Designing a minibinder against an immunity protein 63 domain

The surface this binder covers, on a bacterial immunity protein 63 domain-containing protein, is a helical face bordered by short strands and loops. It mixes exposed hydrophobic side chains with tyrosines and charged groups. The binder has 81 residues and meets it with its second, third and fourth helices.

Target sequence: MIFNYNDIQEMIFSYASKIGLHNSEVFLNTSASDYGYPYIEIKNNFYHLVVSERGKEVYRYTTKNIDELLYEFFSMKISTMSIKYELEHRVENQDSRRIIFSRRIYLMSAMNPEWGEKMKREVSYILSKNPYNDIS

Starting binder sequence: SEEEEKKKIVEDARKKLKSAKSLSDLYANQKPLEKVESKDFKEKAEKFVKKVEGRLMVGFLNPSLDDLIKALLEDLDDIFS

This is the structural model for those sequences.
Amino acid sequence: MIFNYNDIQEMIFSYASKIGLHNSEVFLNTSASDYGYPYIEIKNNFYHLVVSERGKEVYRYTTKNIDELLYEFFSMKISTMSIKYELEHRVENQDSRRIIFSRRIYLMSAMNPEWGEKMKREVSYILSKNPYNDIS
Amino acid sequence: SEEEEKKKIVEDARKKLKSAKSLSDLYANQKPLEKVESKDFKEKAEKFVKKVEGRLMVGFLNPSLDDLIKALLEDLDDIFS
Repeated sequence: MIFNYNDIQEMIFSYASKIGLHNSEVFLNTSASDYGYPYIEIKNNFYHLVVSERGKEVYRYTTKNIDELLYEFFSMKISTMSIKYELEHRVENQDSRRIIFSRRIYLMSAMNPEWGEKMKREVSYILSKNPYNDIS
Repeated sequence: SEEEEKKKIVEDARKKLKSAKSLSDLYANQKPLEKVESKDFKEKAEKFVKKVEGRLMVGFLNPSLDDLIKALLEDLDDIFS
């Protein structure tokens, strides 16, 4: 069974409310924009999260699992929230990713504890390749 | 002149892109462009700020700050061309 766009939008509103995002901040995009914002396609019984740049597709995530789609959507959606949070709580002479990643994990966990655990694993993988660097 | 104003807007934005030390710097340093009130450049400045936001949404997937700065410098030139 696959959900339609309206179903997905309602699920997004529900999760977004748990992190203080109003409905107007999480309207789903269903086609490419001039700004490179990700958009959702439903095609051939798969969900896709797509990013296009200057008419060329540069990213496509494909899944049959609605939970995986929603995770991917919110992983991108919370970026600005986490960046704004770091700017408001900036610690000089510290890698800004410490606060950004901590906030990302917090926001994901607030929506779904399993999403919080998944974000922790993704952050750990990123850090294994690019450790924190607190040099100013 | 308008050409001198355009040059100043673009050069200031370019300097701020090149000086960024973090994703947060990229976001914060371009926010003053939202306050550009010149009719000739307001829409272009808003478009660039939105492009920064779009690239930051996906920037978590590609952690290279230098690559992101290069892409944004190209976006700046394209939008203000």

Every structure and binding outcome here is computed, and none is measured. Each design makes its replacements in the current lead, initially the starting binder. Residues belong to the binder unless labelled as the target's.

The first design changes K to R at positions 47 and 51, and F to Y at position 60. Both lysines rest on target Y35, while F60 lies against target F101, R104, M119 and I126. Here's what the trio does to predicted affinity: it leaves it about unchanged, so the starting binder stays the lead. Both arginines form salt bridges with target D34, but Y60 keeps only target R104. Gains and losses may cancel.

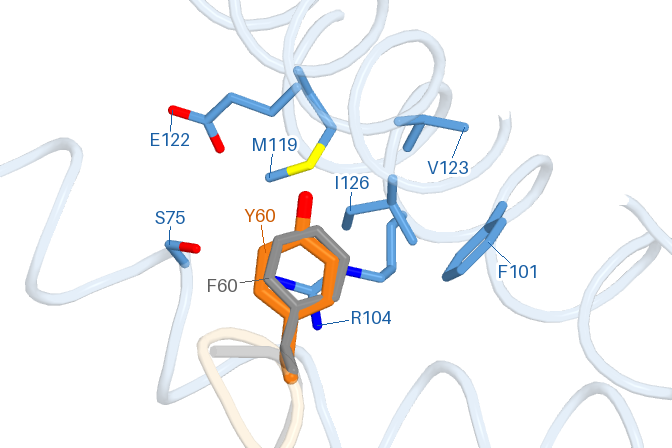
F to Y at position 60 near target F101, R104, M119 and I126, with the old side chain gray, the new one orange and target residues blue. Each close-up shows one of several predicted models, with close polar atoms joined by dashes; only those that persist from model to model count as bonds in the text.

Next come D to Y at position 40, M to E at 57 and N to Y at 62. The loop residues D40 and N62 have no steady partner. M57, in the third helix, packs against target Y37, P38 and M76, and its backbone hydrogen-bonds to target S79. The prediction is an improvement, and all three replacements enter the current lead. E57 keeps methionine's contacts and adds a salt bridge to target K77, while Y40 stays off the target and Y62 only grazes target E53. F60 shifts toward target M76. The new charge pair is the likeliest explanation, though it is not tested alone.

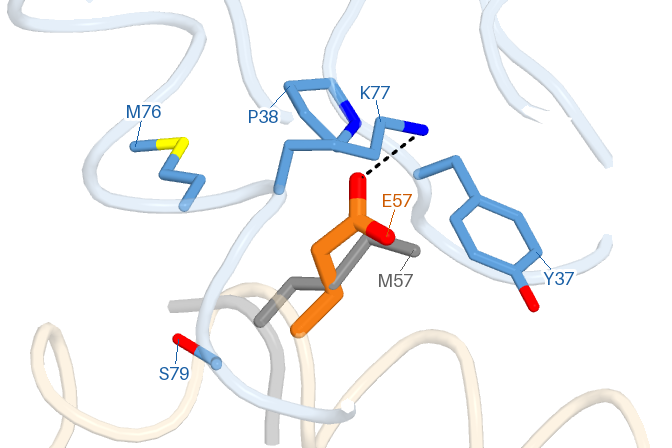
M to E at position 57, with target Y37, P38, M76, K77 and S79.

Another design changes S to F at position 22, L to F at 56 and L to T at 61. S22 skims target R90 and S96, L56 sits on target I83, and L61 covers target V51 and Y59. If these are introduced, binding is predicted to weaken sharply. F22 makes little contact and F56 still meets target I83, but T61 loses target V51 and hardly reaches target Y59. A small polar side chain probably covers that hydrophobic patch poorly.

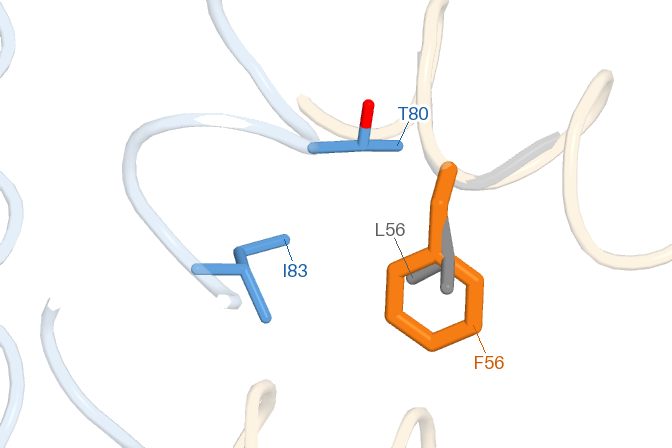
L to F at position 56, with target T80 and I83.

Now take D to S at position 25, K to W at 50 and G to Q at 54. D25 pairs with target R90, K50 leans on target Y35, and G54 lies lightly against target Y35, G36 and Y37. Relative to the current lead, this design probably binds far worse. W50 and Q54 add contacts along that loop, but S25 gives up the salt bridge, K51 loses target D34 and Y35, and E57 loses target Y37. The added bulk may displace useful neighbours.

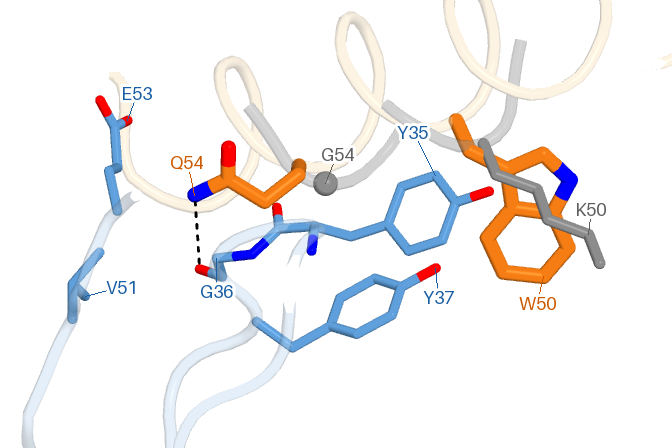
G to Q at position 54 and K to W at 50, with target Y35, G36 and Y37.

The following design has K to T at position 51, E to D at 57 and F to R at 60. K51 hydrogen-bonds to the backbone of target D34 and packs on target Y35, E57 pairs with target K77, and F60 touches target M76. The computed result for binding is a loss. T51 scarcely reaches its loop. D57 finds target T80 but loses target K77 and P38, and R60's new salt bridge to target E72 apparently cannot compensate. Aspartate has glutamate's charge but is a carbon shorter, which may matter here.

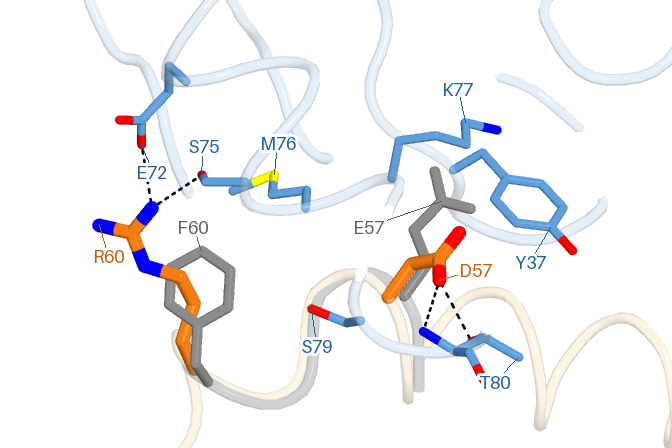
E to D at position 57 and F to R at 60, with target Y37, E72, M76, K77 and T80.

Consider D to N at position 25, L to A at 56 and E to D at 57. The old residues engage target R90, I83 and K77, respectively. Together the replacements lower predicted affinity greatly. No reliable bound arrangement emerges, so new contacts cannot be read. Removing a charge and shortening two interface side chains may take away too much at once.

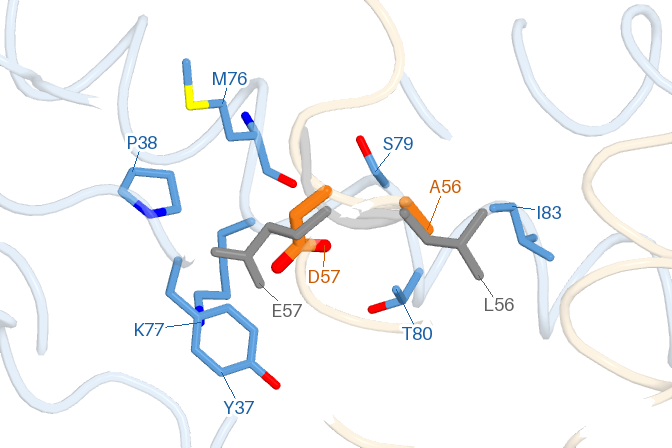
E to D at position 57 and L to A at 56, with target M76, K77, T80 and I83.

Next are S to D at position 24, K to M at 51 and E to L at 53. S24 hydrogen-bonds to target E86 and touches target L87, K51 holds target D34 and Y35, and E53 brushes target Y37 and T80. This is a large predicted regression. D24 gains bonds to target R90 and S96 but puts a negative charge beside target E86. M51 loses the hydrogen bond to target D34, and L53 remains peripheral. Repulsion and the missing bond could both contribute.

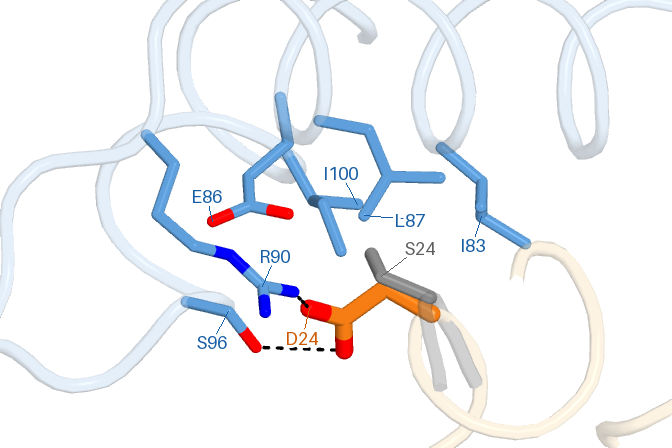
S to D at position 24, with target E86, L87, R90 and S96.

Then come E to K at position 2, G to R at 54 and F to M at 60. E2 is off the interface, G54 borders the target's Y35 to Y37 loop, and F60 touches target M76. With these in place, binding is expected to fall steeply. K2 touches nothing and M60 makes only glancing contact. The new arginine hydrogen-bonds to target Y37, but E57 loses target Y37 and P38, and V58 loses target V51. As with glutamine, a larger residue at 54 seems to crowd its neighbours off the surface.

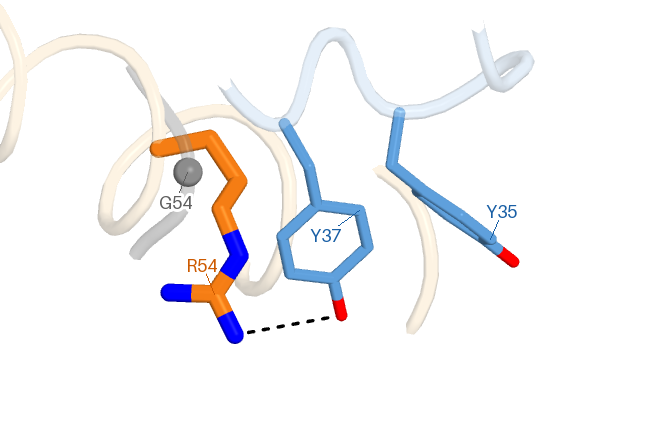
G to R at position 54, with target Y35 and Y37.

A further design changes K to R at position 50, R to F at 55 and E to R at 57. K50 rests on target Y35, while R55 and E57 form salt bridges with target E53 and K77. It probably binds much worse than the current lead. R50 keeps its contact, but both salt bridges vanish, and V58 and L61 come away from target V51. A positive charge at 57 is likely a poor neighbour for the target's lysine.

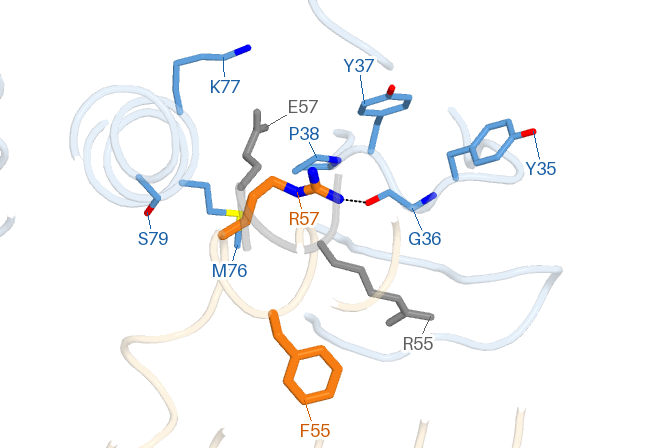
E to R at position 57 and R to F at 55, with target Y37, P38, M76 and K77.

Now the replacements are S to G at position 24, A to E at 28 and E to D at 74. S24 bonds to target E86, S24 and A28 touch target L87, and E74, in the fourth helix, grazes target R54. Modelled binding comes out roughly level, and the current lead stands. G24 loses the hydrogen bond, E28 still meets target L87, and D74 remains marginal. D78 loses its salt bridge to target R54 while S22 gains a bond to target R90. These edge contacts seem exchangeable.

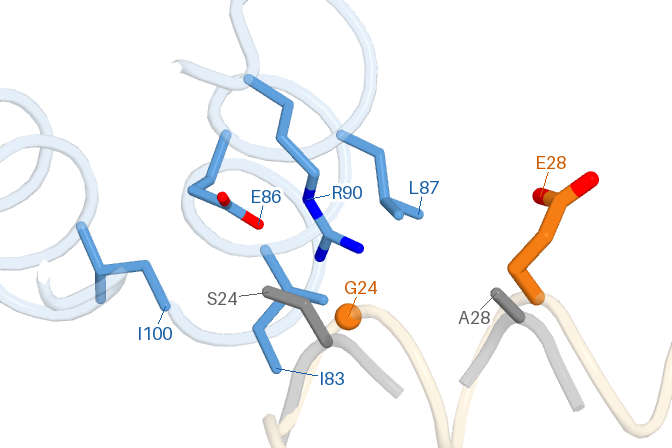
S to G at position 24 and A to E at 28, with target E86, L87 and R90.

The next design has S to A at position 19, V to I at 36 and G to A at 59. These sit in the first helix, a loop and the third helix, and none steadily touches the target. The set raises predicted affinity, and all three replacements join the current lead. The new side chains make no steady contact either, though F60 moves from target M76 to target F101 and R104, and Y27 leaves target I83. Direct contacts do not explain the gain. Alanine favors helices more than serine or glycine does, so a steadier binder is one possibility.

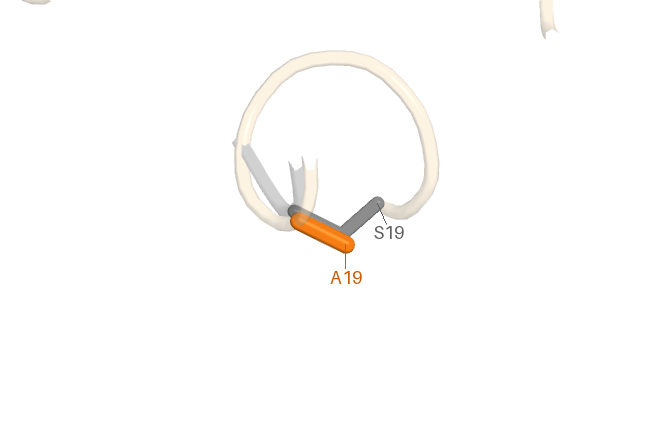
S to A at position 19, with no target residue close enough to draw.

Take K to L at position 50, E to D at 57 and L to P at 61. K50 touches target Y35, E57 spans target Y37, P38, M76 and K77, and L61 covers target V51, Y59 and M76. The prediction is a major step back. L50 keeps its contact, but D57 retains only hydrogen bonds, to target S79 and T80. P61 abandons leucine's patch for target I126, and proline may also distort the helix.

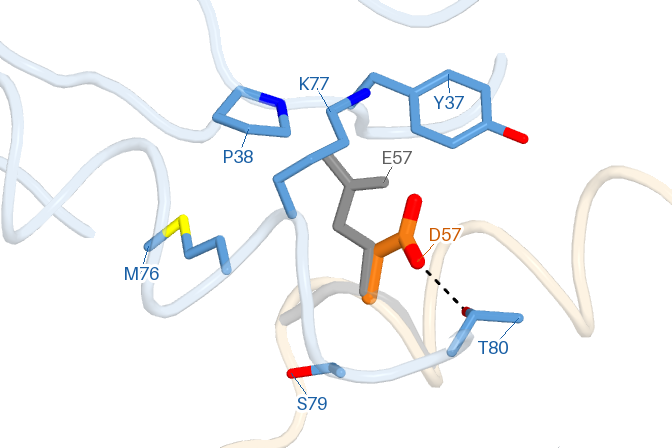
E to D at position 57, with target Y37, P38, M76, K77, S79 and T80.

Another design changes E to K at position 2, Q to L at 30 and S to G at 81, all without steady target partners. If these go in, binding is expected to stay about the same, so they are not kept. The new residues remain off the target, and Y27 regains target I83. This suggests K2 was not behind the earlier loss it accompanied.

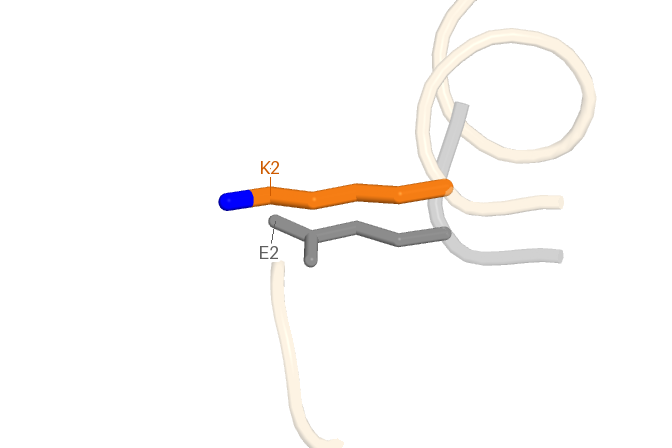
E to K at position 2, with no target residue near enough to show.

Next come L to I at position 33, Y to D at 40 and K to E at 42, none of which holds the target. This design probably binds about as well as the current lead, which stays. The replacements add no contacts of their own. Elsewhere, K47 leaves target Y35 while L23, S24 and Y27 pick up contacts. Restoring D40 at no evident cost hints that Y40 contributed little when it arrived with E57.

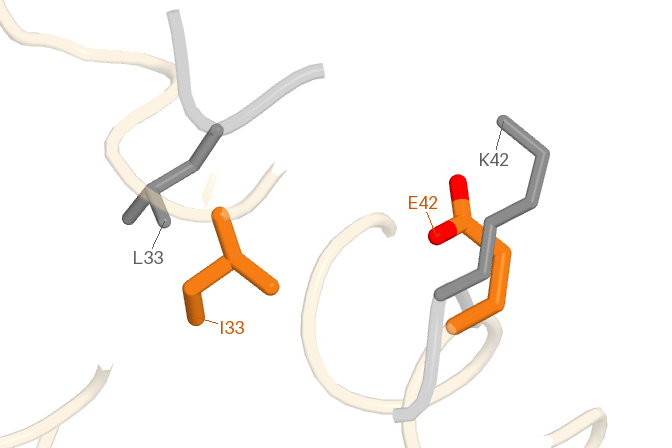
L to I at position 33 and K to E at 42, with no target residue in drawing range.

Now consider K to L at position 51, E to R at 57 and F to L at 60. K51 holds target D34 and Y35, E57 pairs with target K77, and F60 lies on target F101 and R104. The computed outcome for binding is a loss. L51 moves to target R54, and L60 keeps only target R104. R57 bonds to the backbone of target Y35 but loses target K77, and the salt bridge from R55 to target E53 breaks. Reversing the charge at 57 again appears to unsettle nearby contacts.

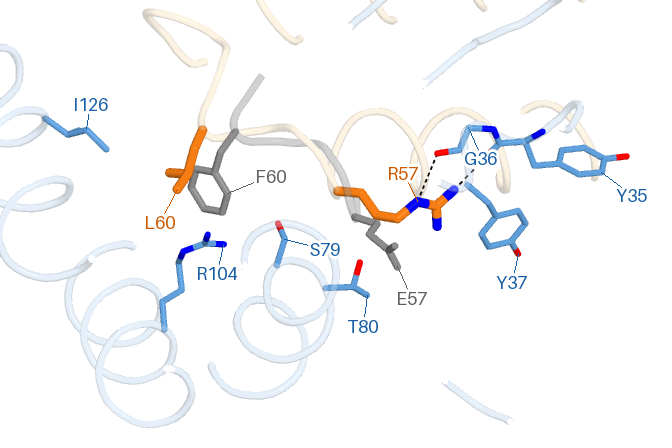
E to R at position 57 and F to L at 60, with target Y35, Y37 and R104.

The following design changes D to E at position 25, K to L at 50 and E to D at 57, whose partners include target R90, Y35 and K77, respectively. These lower predicted affinity substantially. E25 keeps its salt bridge and L50 its packing, whereas D57 holds target Y37 and T80 but loses target P38, M76 and K77. Although every charge at 25 and 57 is preserved, the shorter reach at 57 looks like the main cost.

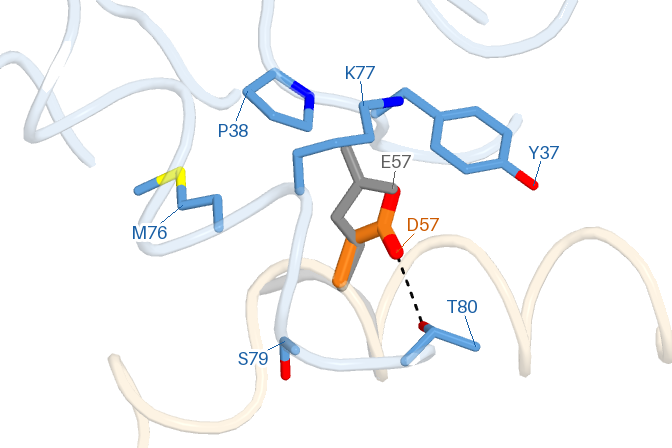
E to D at position 57, with target Y37, P38, M76, K77 and T80.

The best design overall carries A19, I36, Y40, E57, A59 and Y62. It is predicted to bind far better than the starting binder, with a confidently modelled interface.

Final binder sequence: SEEEEKKKIVEDARKKLKAAKSLSDLYANQKPLEKIESKYFKEKAEKFVKKVEGRLEVAFLYPSLDDLIKALLEDLDDIFS

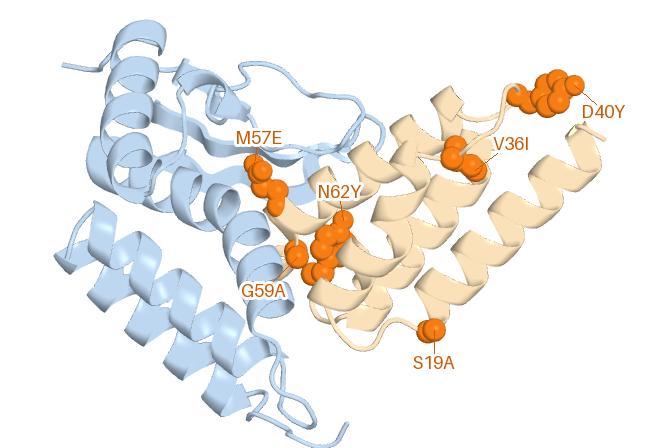
The final complex, with the target pale blue, the binder pale orange and side chains that differ from the start as orange spheres.

The predictions favor glutamate at binder position 57, long enough to lie across target Y37, P38 and M76 and pair with target K77. Every design with aspartate or arginine there fares worse, though always alongside other replacements. Around it, they favor hydrophobic side chains: L56 on target I83, V58 and L61 on the patch around target V51 and M76, and an aromatic ring at 60 near target R104. L23, Y27 and A28 extend the cover over target I83, K84 and L87.

At the rim, the favored pattern is an acid at 25 for target R90, arginine at 55 for target E53, and a long basic residue at 51 for target D34 and Y35. Glycine at 54 seems to leave needed room, and alanines at 19 and 59 may support the fold. The predictions argue against bulk at 54, threonine or proline at 61, an acid at 24 beside target E86, and new contacts that come at the expense of those around position 57.